How does a small antibody domain grip a surface of strands and loops where charged, polar and greasy groups lie side by side? Covering a greasy group is usually favorable, but a polar group that loses its water needs a new partner. That is the problem posed by this site on a DUF3127 domain-containing protein from the Bacteroidota/Chlorobiota group.

Target sequence: MAYELQGRLFEIFDTQQITDTFKKREFVVETTSGMYNEYIKMQAVQDKCDLLDSMNKGDQVKVSFDLRGKLVNTKDGRQVYITNINAWRIDRQAGGSSAPQQPNYGQEPPAAGGDYEDVPF

The binder is a nanobody, with three binding loops (CDR1, CDR2 and CDR3) on a supporting framework.

Starting sequence: EVQLVESGGGLVQPGGSLRLSCAASGYTSLIGNMGWYRQAPGKGREFVAAIFSDGSTNYADSVKGRFTISRDNSKNTVYLQMNSLRAEDTAVYYCAATHRYPYGLFYWGQGTQVTVSS

A model of the two together, with the target as the first chain:
Amino acid sequence: MAYELQGRLFEIFDTQQITDTFKKREFVVETTSGMYNEYIKMQAVQDKCDLLDSMNKGDQVKVSFDLRGKLVNTKDGRQVYITNINAWRIDRQAGGSSAPQQPNYGQEPPAAGGDYEDVPF
Amino acid sequence: EVQLVESGGGLVQPGGSLRLSCAASGYTSLIGNMGWYRQAPGKGREFVAAIFSDGSTNYADSVKGRFTISRDNSKNTVYLQMNSLRAEDTAVYYCAATHRYPYGLFYWGQGTQVTVSS
């Protein structure tokens, strides 16, 4: 499944060597829609860590990624679901301000209902 | 427990300027992002501008280059500087703030009328 996210590179962390044979590099993409901004932590693994070498904070990017999920049983018998957002391609976009196609998961501003503060829109 | 109070609306000629203010009071630690919506007669409420907690901003295309949002954190106040006003900007302007602790809810002000009339 091919997924894409457009946004601004907000943070780029250092590559972490997790084991002798596994490394990863985390980064954060900021997406903006209306009154909301989201900070989506993504990661690149193994040789994909190099994707960030040519990138800078503030760059407008399109990130192609996969969703990777794990089911982990903790020592105390609980099940924990872990979701990773694994980037496999990052494209720098032209025009670094206010890209109108910074789509989030389809969130829209609340409908016109300014008389109720405490309810979801 | 969070109140938003707008001020600065009024009547202005095309090409003129107005500065809207929105003062937040009460439990302001519950406020995330702040911004402005507007509602013209016969239309739904539309997004105008937002200022995020990290200081970054977002503008509707129809107001980019003419409107500037800013915030004075010491006063819990957000401002909307509106320049080069047009008749199409005539609307009730509402201050809005996102809830920090449940996401997806807004606090709304009562609104302030802006009328741009030739």

None of these binders has been made or assayed, and all structures and binding effects are predictions. Residues are numbered sequentially along each chain, not by an antibody scheme. Each candidate is built on and compared with the baseline, the best design so far. At first this is the starting sequence, which has no reliable placement on the target.

## Position 54

What happens when the binder's CDR2 loses a negative charge, Asp54 to Ser? The modelled interface improves, and this candidate becomes the baseline. The nanobody now takes a definite position, with Ser54 resting against target Phe10 and Tyr39 and hydrogen bonding to target Glu30. Aspartate would plausibly repel that glutamate, whereas a hydroxyl can donate a bond to it.

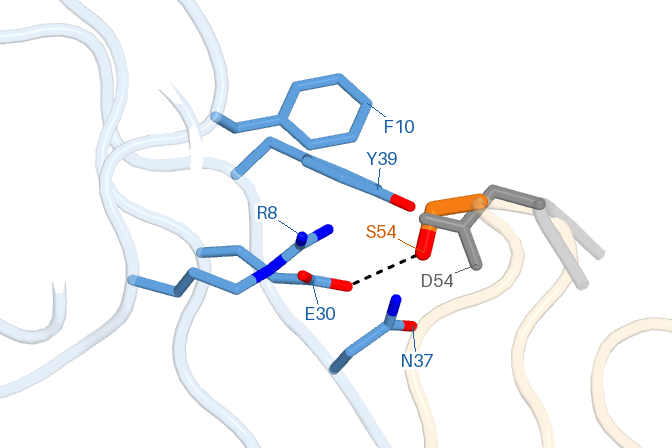
Asp54 to Ser, with the old side chain gray, the new one orange, and target Arg8, Phe10, Glu30, Asn37 and Tyr39 blue. Each close-up shows one of several predicted models, with close polar atoms joined by dashes; the description keeps to bonds found in a majority of the models.

## Position 53

Does an extra methyl group next door, Ser53 to Thr, matter? It is predicted to be neutral, so the baseline keeps serine. Ser53 only grazes target Tyr39, and threonine makes no lasting contact, leaving little to gain or lose directly.

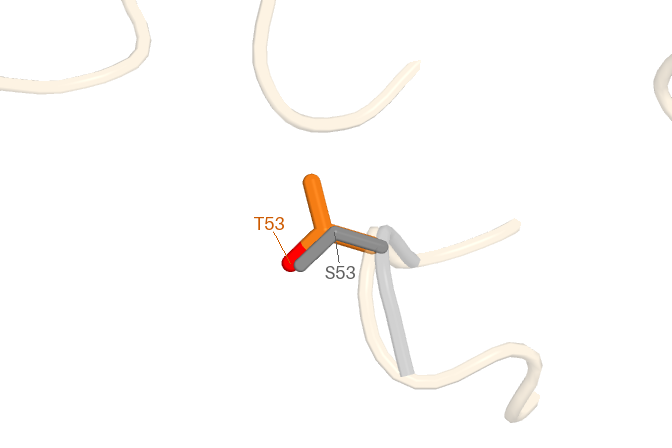
Ser53 to Thr, with the old binder overlaid on the new pose and no target residue close enough to show.

## Position 106

Can CDR3 trade a ring for an acid, Phe106 to Glu? Computed binding stays about level, and the substitution is not kept. Like phenylalanine, glutamate lies against target Met35 and Tyr36, and it adds a hydrogen bond to Tyr36. The binder shifts, so that its Ala96 meets Met35 while its Phe47 leaves it, and the bonds from Ser54 to target Glu30 and from Ser56 to target Arg8 disappear. Gains and losses seem to cancel.

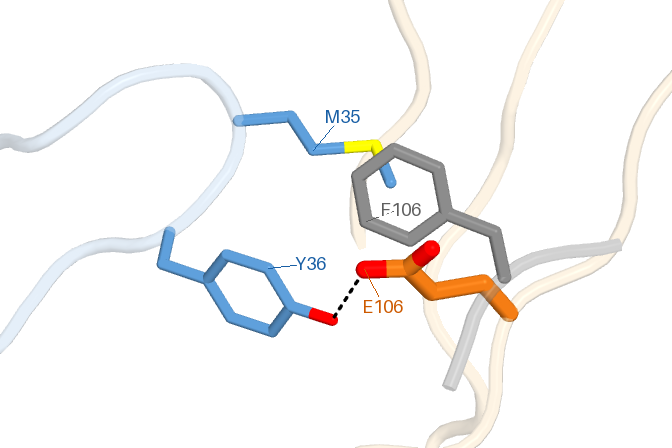
Phe106 to Glu beside target Met35 and Tyr36.

## Positions 33 and 96

What follows from Asn33 to Ile in CDR1, together with Ala96 to Ser in CDR3? The modelled interface deteriorates sharply, and both are discarded. In the baseline, Asn33 hydrogen bonds to the backbone of target Met35 and to target Asn37, while Ala96 brushes Met35. The candidate cannot be placed reliably. Isoleucine's side chain cannot form those bonds, a likely cause, although a hydroxyl beside methionine may also be costly.

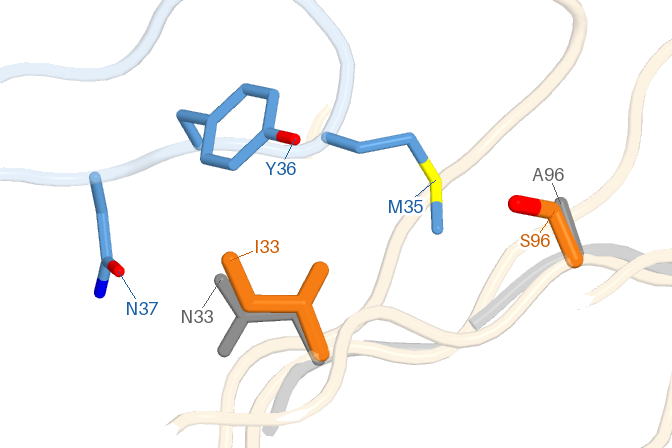
Asn33 to Ile and Ala96 to Ser, overlaid on the earlier pose near target Met35, Tyr36 and Asn37.

## Positions 33 and 52

How about Asn33 to Ala, paired with Phe52 to Gln in CDR2? Computed binding goes down steeply, leaving the baseline unchanged. No dependable arrangement emerges. Alanine removes the amide of Asn33, and glutamine replaces a ring that lies across target Thr32, Met35, Tyr36 and Asn37. Either loss could be responsible.

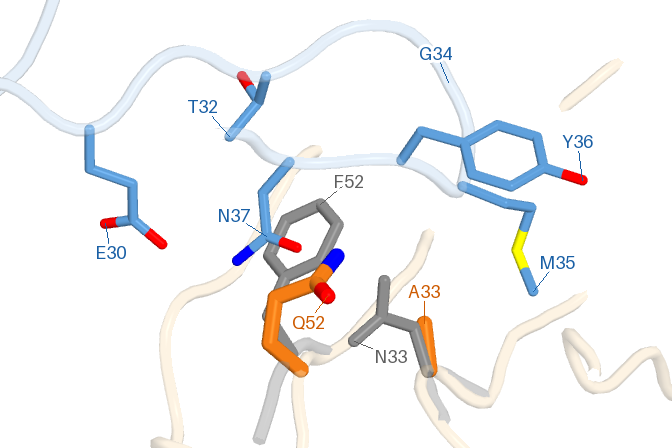
Phe52 to Gln and Asn33 to Ala, overlaid on the earlier pose near target Thr32, Met35, Tyr36 and Asn37.

## Position 58

Is there room in CDR2 for Asn58 to Tyr? This is predicted to be strongly deleterious and is dropped. Asn58 hydrogen bonds to the backbone of target Gly34, whereas the tyrosine candidate finds no convincing position. A large ring probably fits poorly so near the target's main chain.

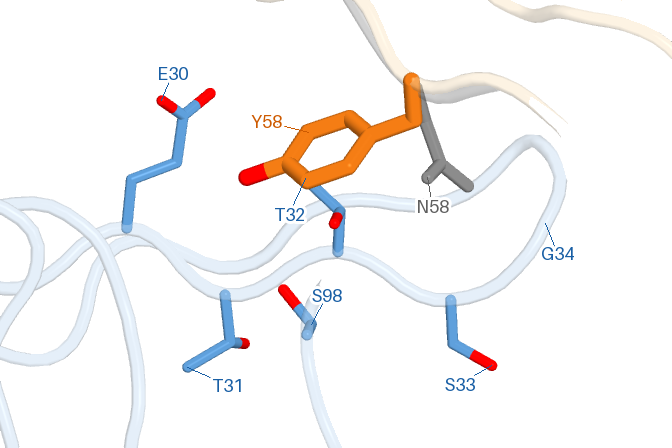
Asn58 to Tyr, overlaid on the earlier pose near target Glu30, Thr32, Ser33 and Gly34.

## Positions 56 and 103

What do Ser56 to His in CDR2 and Tyr103 to Val in CDR3 do together? They are predicted to diminish binding, and neither is retained. Ser56 hydrogen bonds to target Arg8 and Glu30 in the baseline, and Tyr103 just reaches target Tyr36. Histidine may fail to replace serine's bonds, but the candidate's placement is too uncertain to tell, and valine may share the blame.

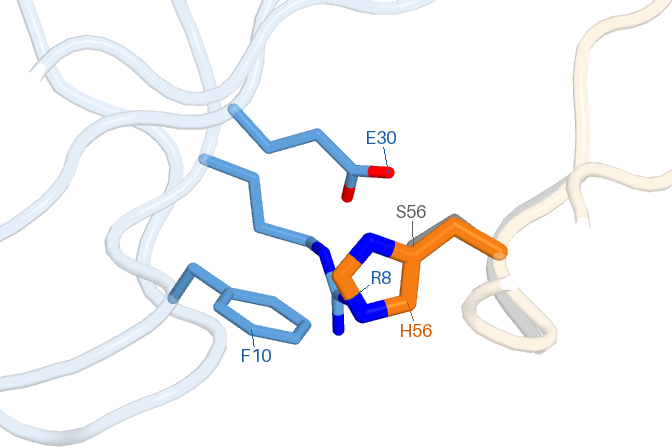
Ser56 to His, overlaid on the earlier pose near target Arg8, Phe10 and Glu30.

## Positions 56 and 57

And what of Ser56 to Trp, with its neighbor changed from Thr57 to Pro? Computed binding goes up, and both enter the baseline. Tryptophan gives up serine's hydrogen bonds and spreads over target Arg8, Leu9, Phe10 and Gly58. Where Thr57 has no persistent contact, the backbone of Pro57 accepts a hydrogen bond from Arg8. The binder moves, and its Ser54 loses the bond to target Glu30.

A broad ring suits both phenylalanine and the flat face of arginine, and proline may hold the loop in a useful shape. The credit belongs to the pair.

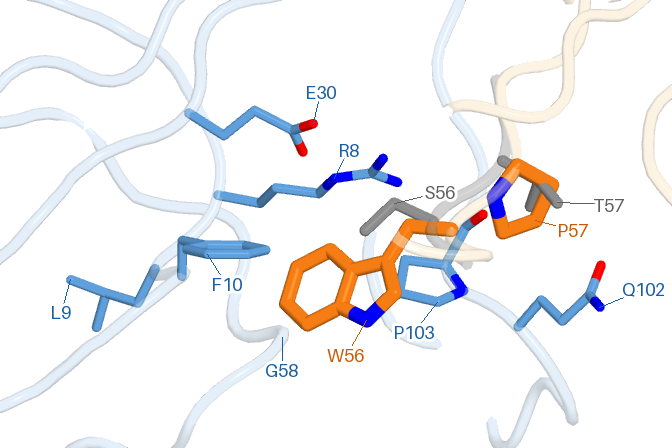
Ser56 to Trp and Thr57 to Pro near target Arg8, Leu9, Phe10 and Gly58, with the old binder overlaid on the new pose.

## Position 97

Does a long, charged side chain in CDR3, Ala97 to Arg, make a difference? The modelled interface fares about the same, so alanine stays. Either residue only skims target Met35. A shift brings binder Ala96 against that methionine, without a net benefit.

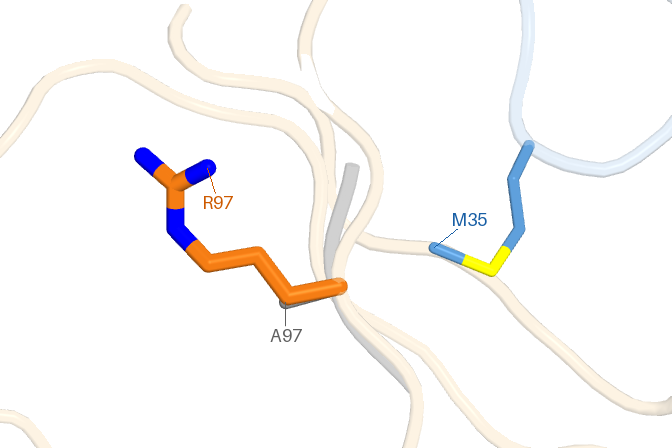
Ala97 to Arg near target Met35, with the old binder overlaid on the new pose.

## Positions 52 and 59

Can CDR2 exchange aromatic residues for polar ones, Phe52 to Ser and Tyr59 to Gln? The pair is predicted to diminish binding greatly and is set aside. In the baseline, Phe52 covers target Glu30, Thr32, Met35, Tyr36 and Asn37, while Tyr59 has no regular partner on the target. The candidate has no trustworthy placement. Losing Phe52 is the likelier cause, though Tyr59 could support the nanobody's own structure.

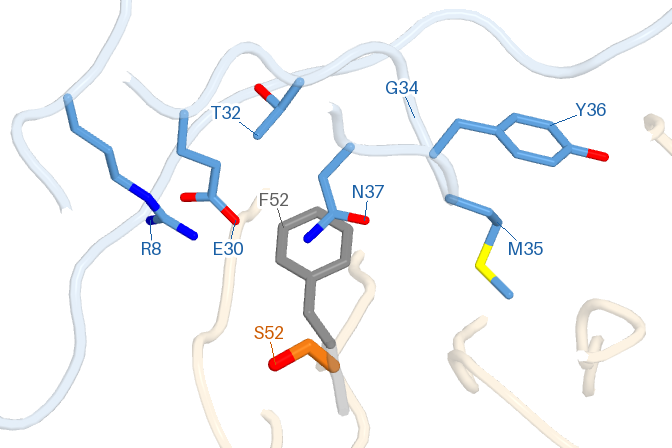
Phe52 to Ser, overlaid on the earlier pose near target Glu30, Thr32, Met35, Tyr36 and Asn37.

## Positions 58 and 105

What comes of Asn58 to Val in CDR2 plus Leu105 to Val in CDR3? Computed binding goes down, and the baseline stands. Val58 loses the bond to the backbone of target Gly34 and makes only glancing contact with target Arg8, Thr32 and Gly34. Position 105 brushes target Tyr36 either way. The shifted binder gains a bond from Ser54 to target Tyr39, evidently too little to compensate. A branched, nonpolar residue may suit position 58 poorly.

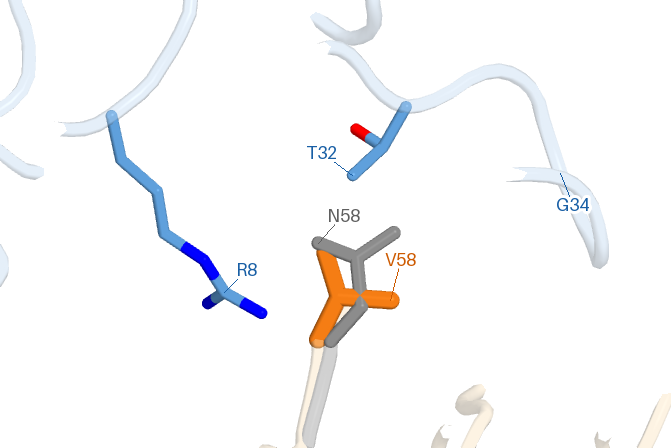
Asn58 to Val near target Arg8, Thr32 and Gly34, with the old binder overlaid on the new pose.

## Positions 55 and 104

What if glycines in CDR2 and CDR3 gain side chains, Gly55 to Arg and Gly104 to Met? The modelled interface deteriorates, so both glycines remain. Position 55 engages the target in neither form. The backbone of Gly104 hydrogen bonds to target Tyr36, which Met104 merely grazes. As the binder shifts, Ser54 regains its bond to target Glu30, but Trp56 leaves target Leu9 and Pro57 loses its bond to target Arg8. Glycine may permit backbone shapes that these loops need.

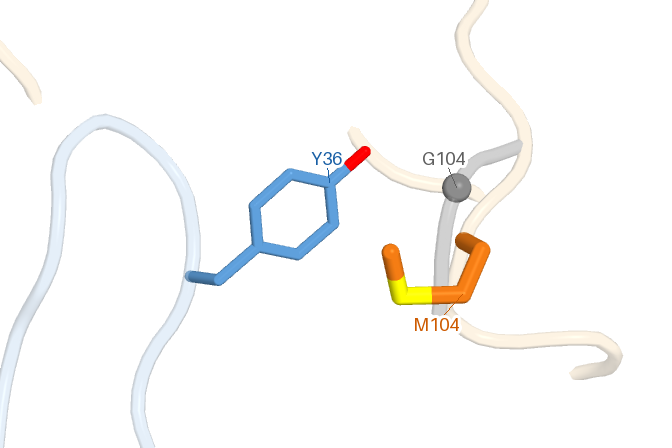
Gly104 to Met near target Tyr36, with the old binder overlaid on the new pose.

## Positions 54 and 103

How does the binder respond to Ser54 to Glu and Tyr103 to Phe? The combination is predicted to be deleterious and is not adopted. Position 54 swaps contact with target Phe10 for a backbone bond to target Tyr39, and position 103 comes away from target Tyr36. In the altered pose, binder Asn58 meets target Thr32, but Asn33 loses its bond to target Asn37, Trp56 its contact with target Leu9, and Pro57 its bond to target Arg8. As with Asp54, an acid near target Glu30 may be unwelcome, though the lost tyrosine hydroxyl could also count.

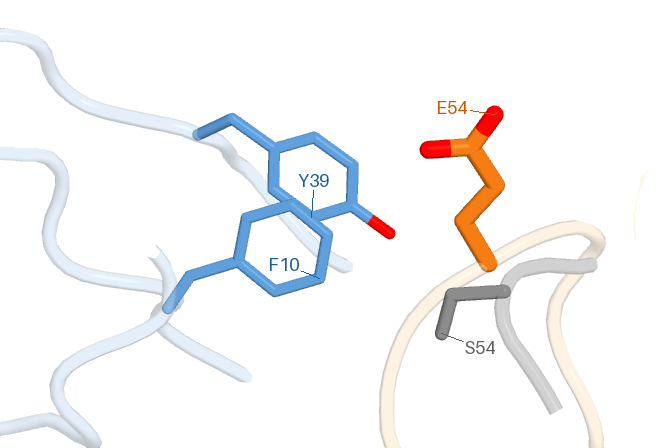
Ser54 to Glu beside target Phe10 and Tyr39.

## Position 57

What does Pro57 to Tyr do on its own? Computed binding drops a long way, and proline is retained. The backbone of Pro57 bonds to target Arg8, while the tyrosine candidate lacks a credible placement. Tyrosine has the same backbone carbonyl, which suggests that proline's compactness or rigidity is what matters.

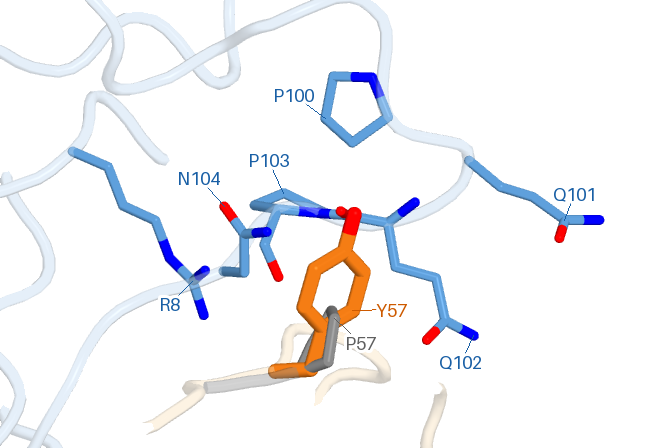
Pro57 to Tyr, overlaid on the earlier pose near target Arg8, Pro100 and Gln102.

## Position 53 revisited

How does Ser53 to Thr fare now that Trp56 and Pro57 are present? It is predicted to boost binding and joins the baseline. Neither serine nor threonine holds a contact with the target, and the accompanying shift takes binder Tyr103 off target Tyr36, so the contacts do not explain the gain. A substitution's effect can depend on the sequence around it.

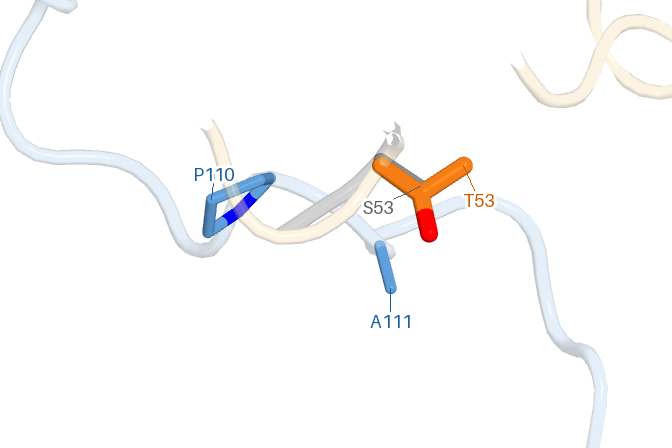
Ser53 to Thr near target Pro110 and Ala111, with the old binder overlaid on the new pose.

## Positions 105 and 106

What if Phe106 to Glu returns alongside Leu105 to Ala? The pair is predicted to be beneficial and is carried forward. Position 105 has no lasting target contact before or after. Glu106 preserves the contact with target Met35 and Tyr36 and adds a hydrogen bond to Tyr36, a natural use of its hydrocarbon stem and polar tip.

The binder also resettles. Its framework Tyr37 bonds to the backbone of target Met35, its Ala96 presses against that residue and its Asn58 against target Thr32, while its Phe47 leaves Met35. Since Glu106 alone is neutral on an earlier baseline, the gain may depend on Ala105 or on the remodelled CDR2.

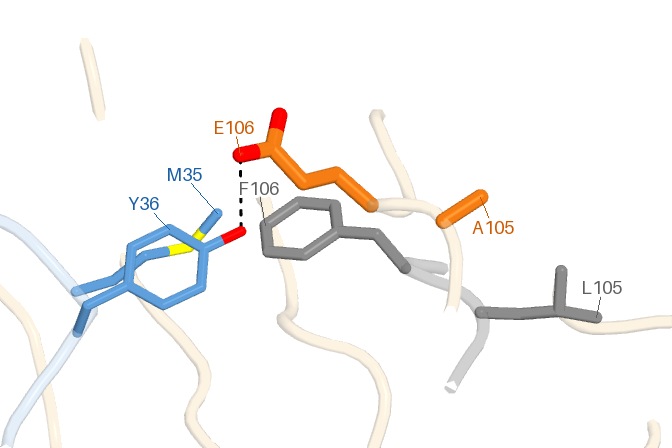
Phe106 to Glu and Leu105 to Ala beside target Met35 and Tyr36.

## Position 96

What is the effect of removing a methyl group, Ala96 to Gly? The modelled interface deteriorates severely, and alanine stays. Ala96 sits against target Met35, whereas glycine makes no stable contact and the binder shifts. The deletion probably leaves a gap beside the methionine, and may also loosen the base of CDR3.

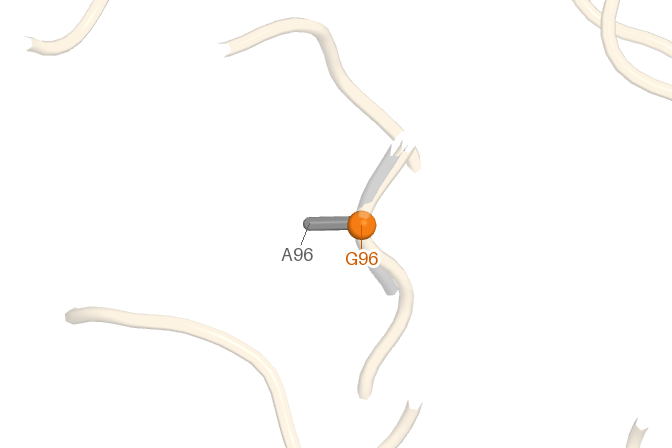
Ala96 to Gly, with the old binder overlaid on the new pose and no target residue close enough to show.

## Positions 100 and 105

Does CDR3 respond to Arg100 to Lys combined with Ala105 to Arg? Computed binding hardly changes, and neither is kept. The pose shifts, with position 100 losing a faint contact with target Gly114 and position 105 gaining one with target Tyr36. Both appear peripheral, where charged groups can remain in water.

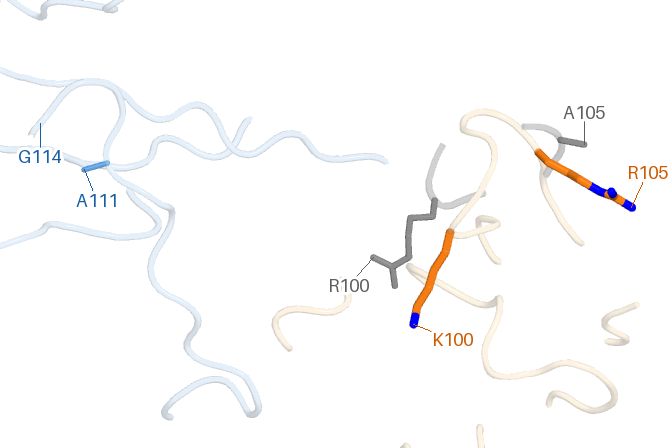
Arg100 to Lys and Ala105 to Arg, with target Ala111 and Gly114.

## Position 58 revisited

What about a smaller polar residue in CDR2, Asn58 to Ser? It is predicted to be neutral, so asparagine remains. Serine lacks the bond to the backbone of target Gly34 and only skims target Thr32, which asparagine lies against. A shift also draws binder Trp56 off target Leu9 and Lys57. The contacts do not show why these losses cost so little, but the Gly34 bond seems dispensable here. The trouble with tyrosine, and perhaps valine, may lie more in shape or greasiness.

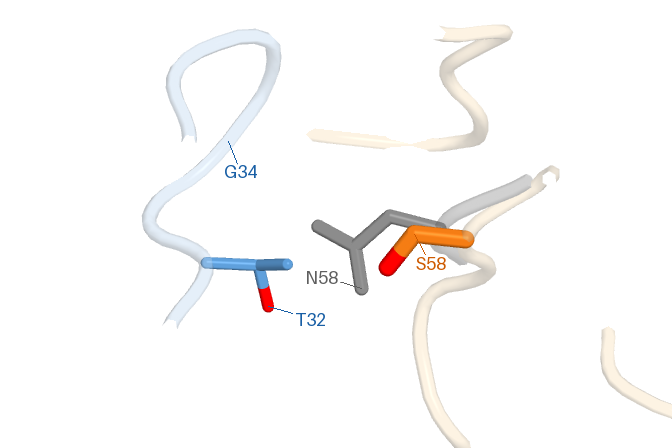
Asn58 to Ser beside target Thr32 and Gly34.

## The resulting design

The best design carries Ser53 to Thr, Asp54 to Ser, Ser56 to Trp, Thr57 to Pro, Leu105 to Ala and Phe106 to Glu. Its computed binding is far better than that of the starting sequence, although the interface is predicted with only moderate confidence.

Final sequence: EVQLVESGGGLVQPGGSLRLSCAASGYTSLIGNMGWYRQAPGKGREFVAAIFTSGWPNYADSVKGRFTISRDNSKNTVYLQMNSLRAEDTAVYYCAATHRYPYGAEYWGQGTQVTVSS

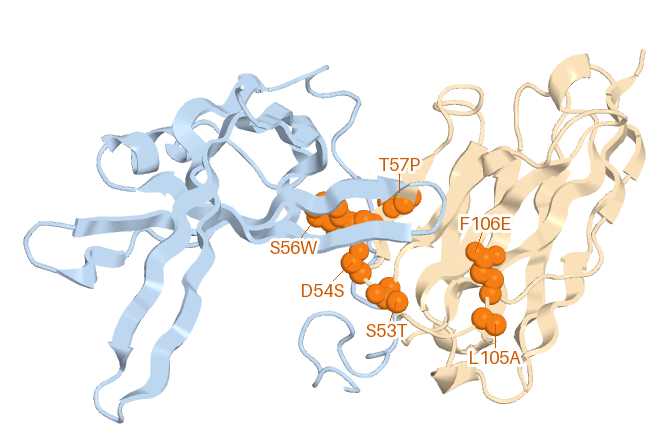
The whole final complex, with the target pale blue, the binder pale orange and the side chains that differ from the start as orange spheres.

The predictions favor a binder that surrounds target Met35 and Tyr36 while satisfying the polar groups nearby. The binder's Phe52 supplies a broad ring, its Ala50 and Ala96 fit small nonpolar side chains against the methionine, and its Thr98 and Glu106 touch both residues. Hydrogen bonds run from binder Asn33 and Tyr37 to the Met35 backbone, from Asn33 to target Asn37, and from Glu106 to Tyr36.

At the patch around target Arg8 and Phe10, they favor a large aromatic at binder position 56 paired with proline at 57, and a small, uncharged residue at 54. Position 58 accepts a compact polar side chain, asparagine or serine. Threonine at 53 is favored once Trp56 and Pro57 are present, while positions 97, 100 and 105 appear more tolerant.

The predictions argue against an acid at binder position 54, tyrosine at 57 or 58, and glycine at 96. On the less direct evidence of paired substitutions, they also favor keeping the amide of Asn33, the ring of Phe52 and the glycines at 55 and 104.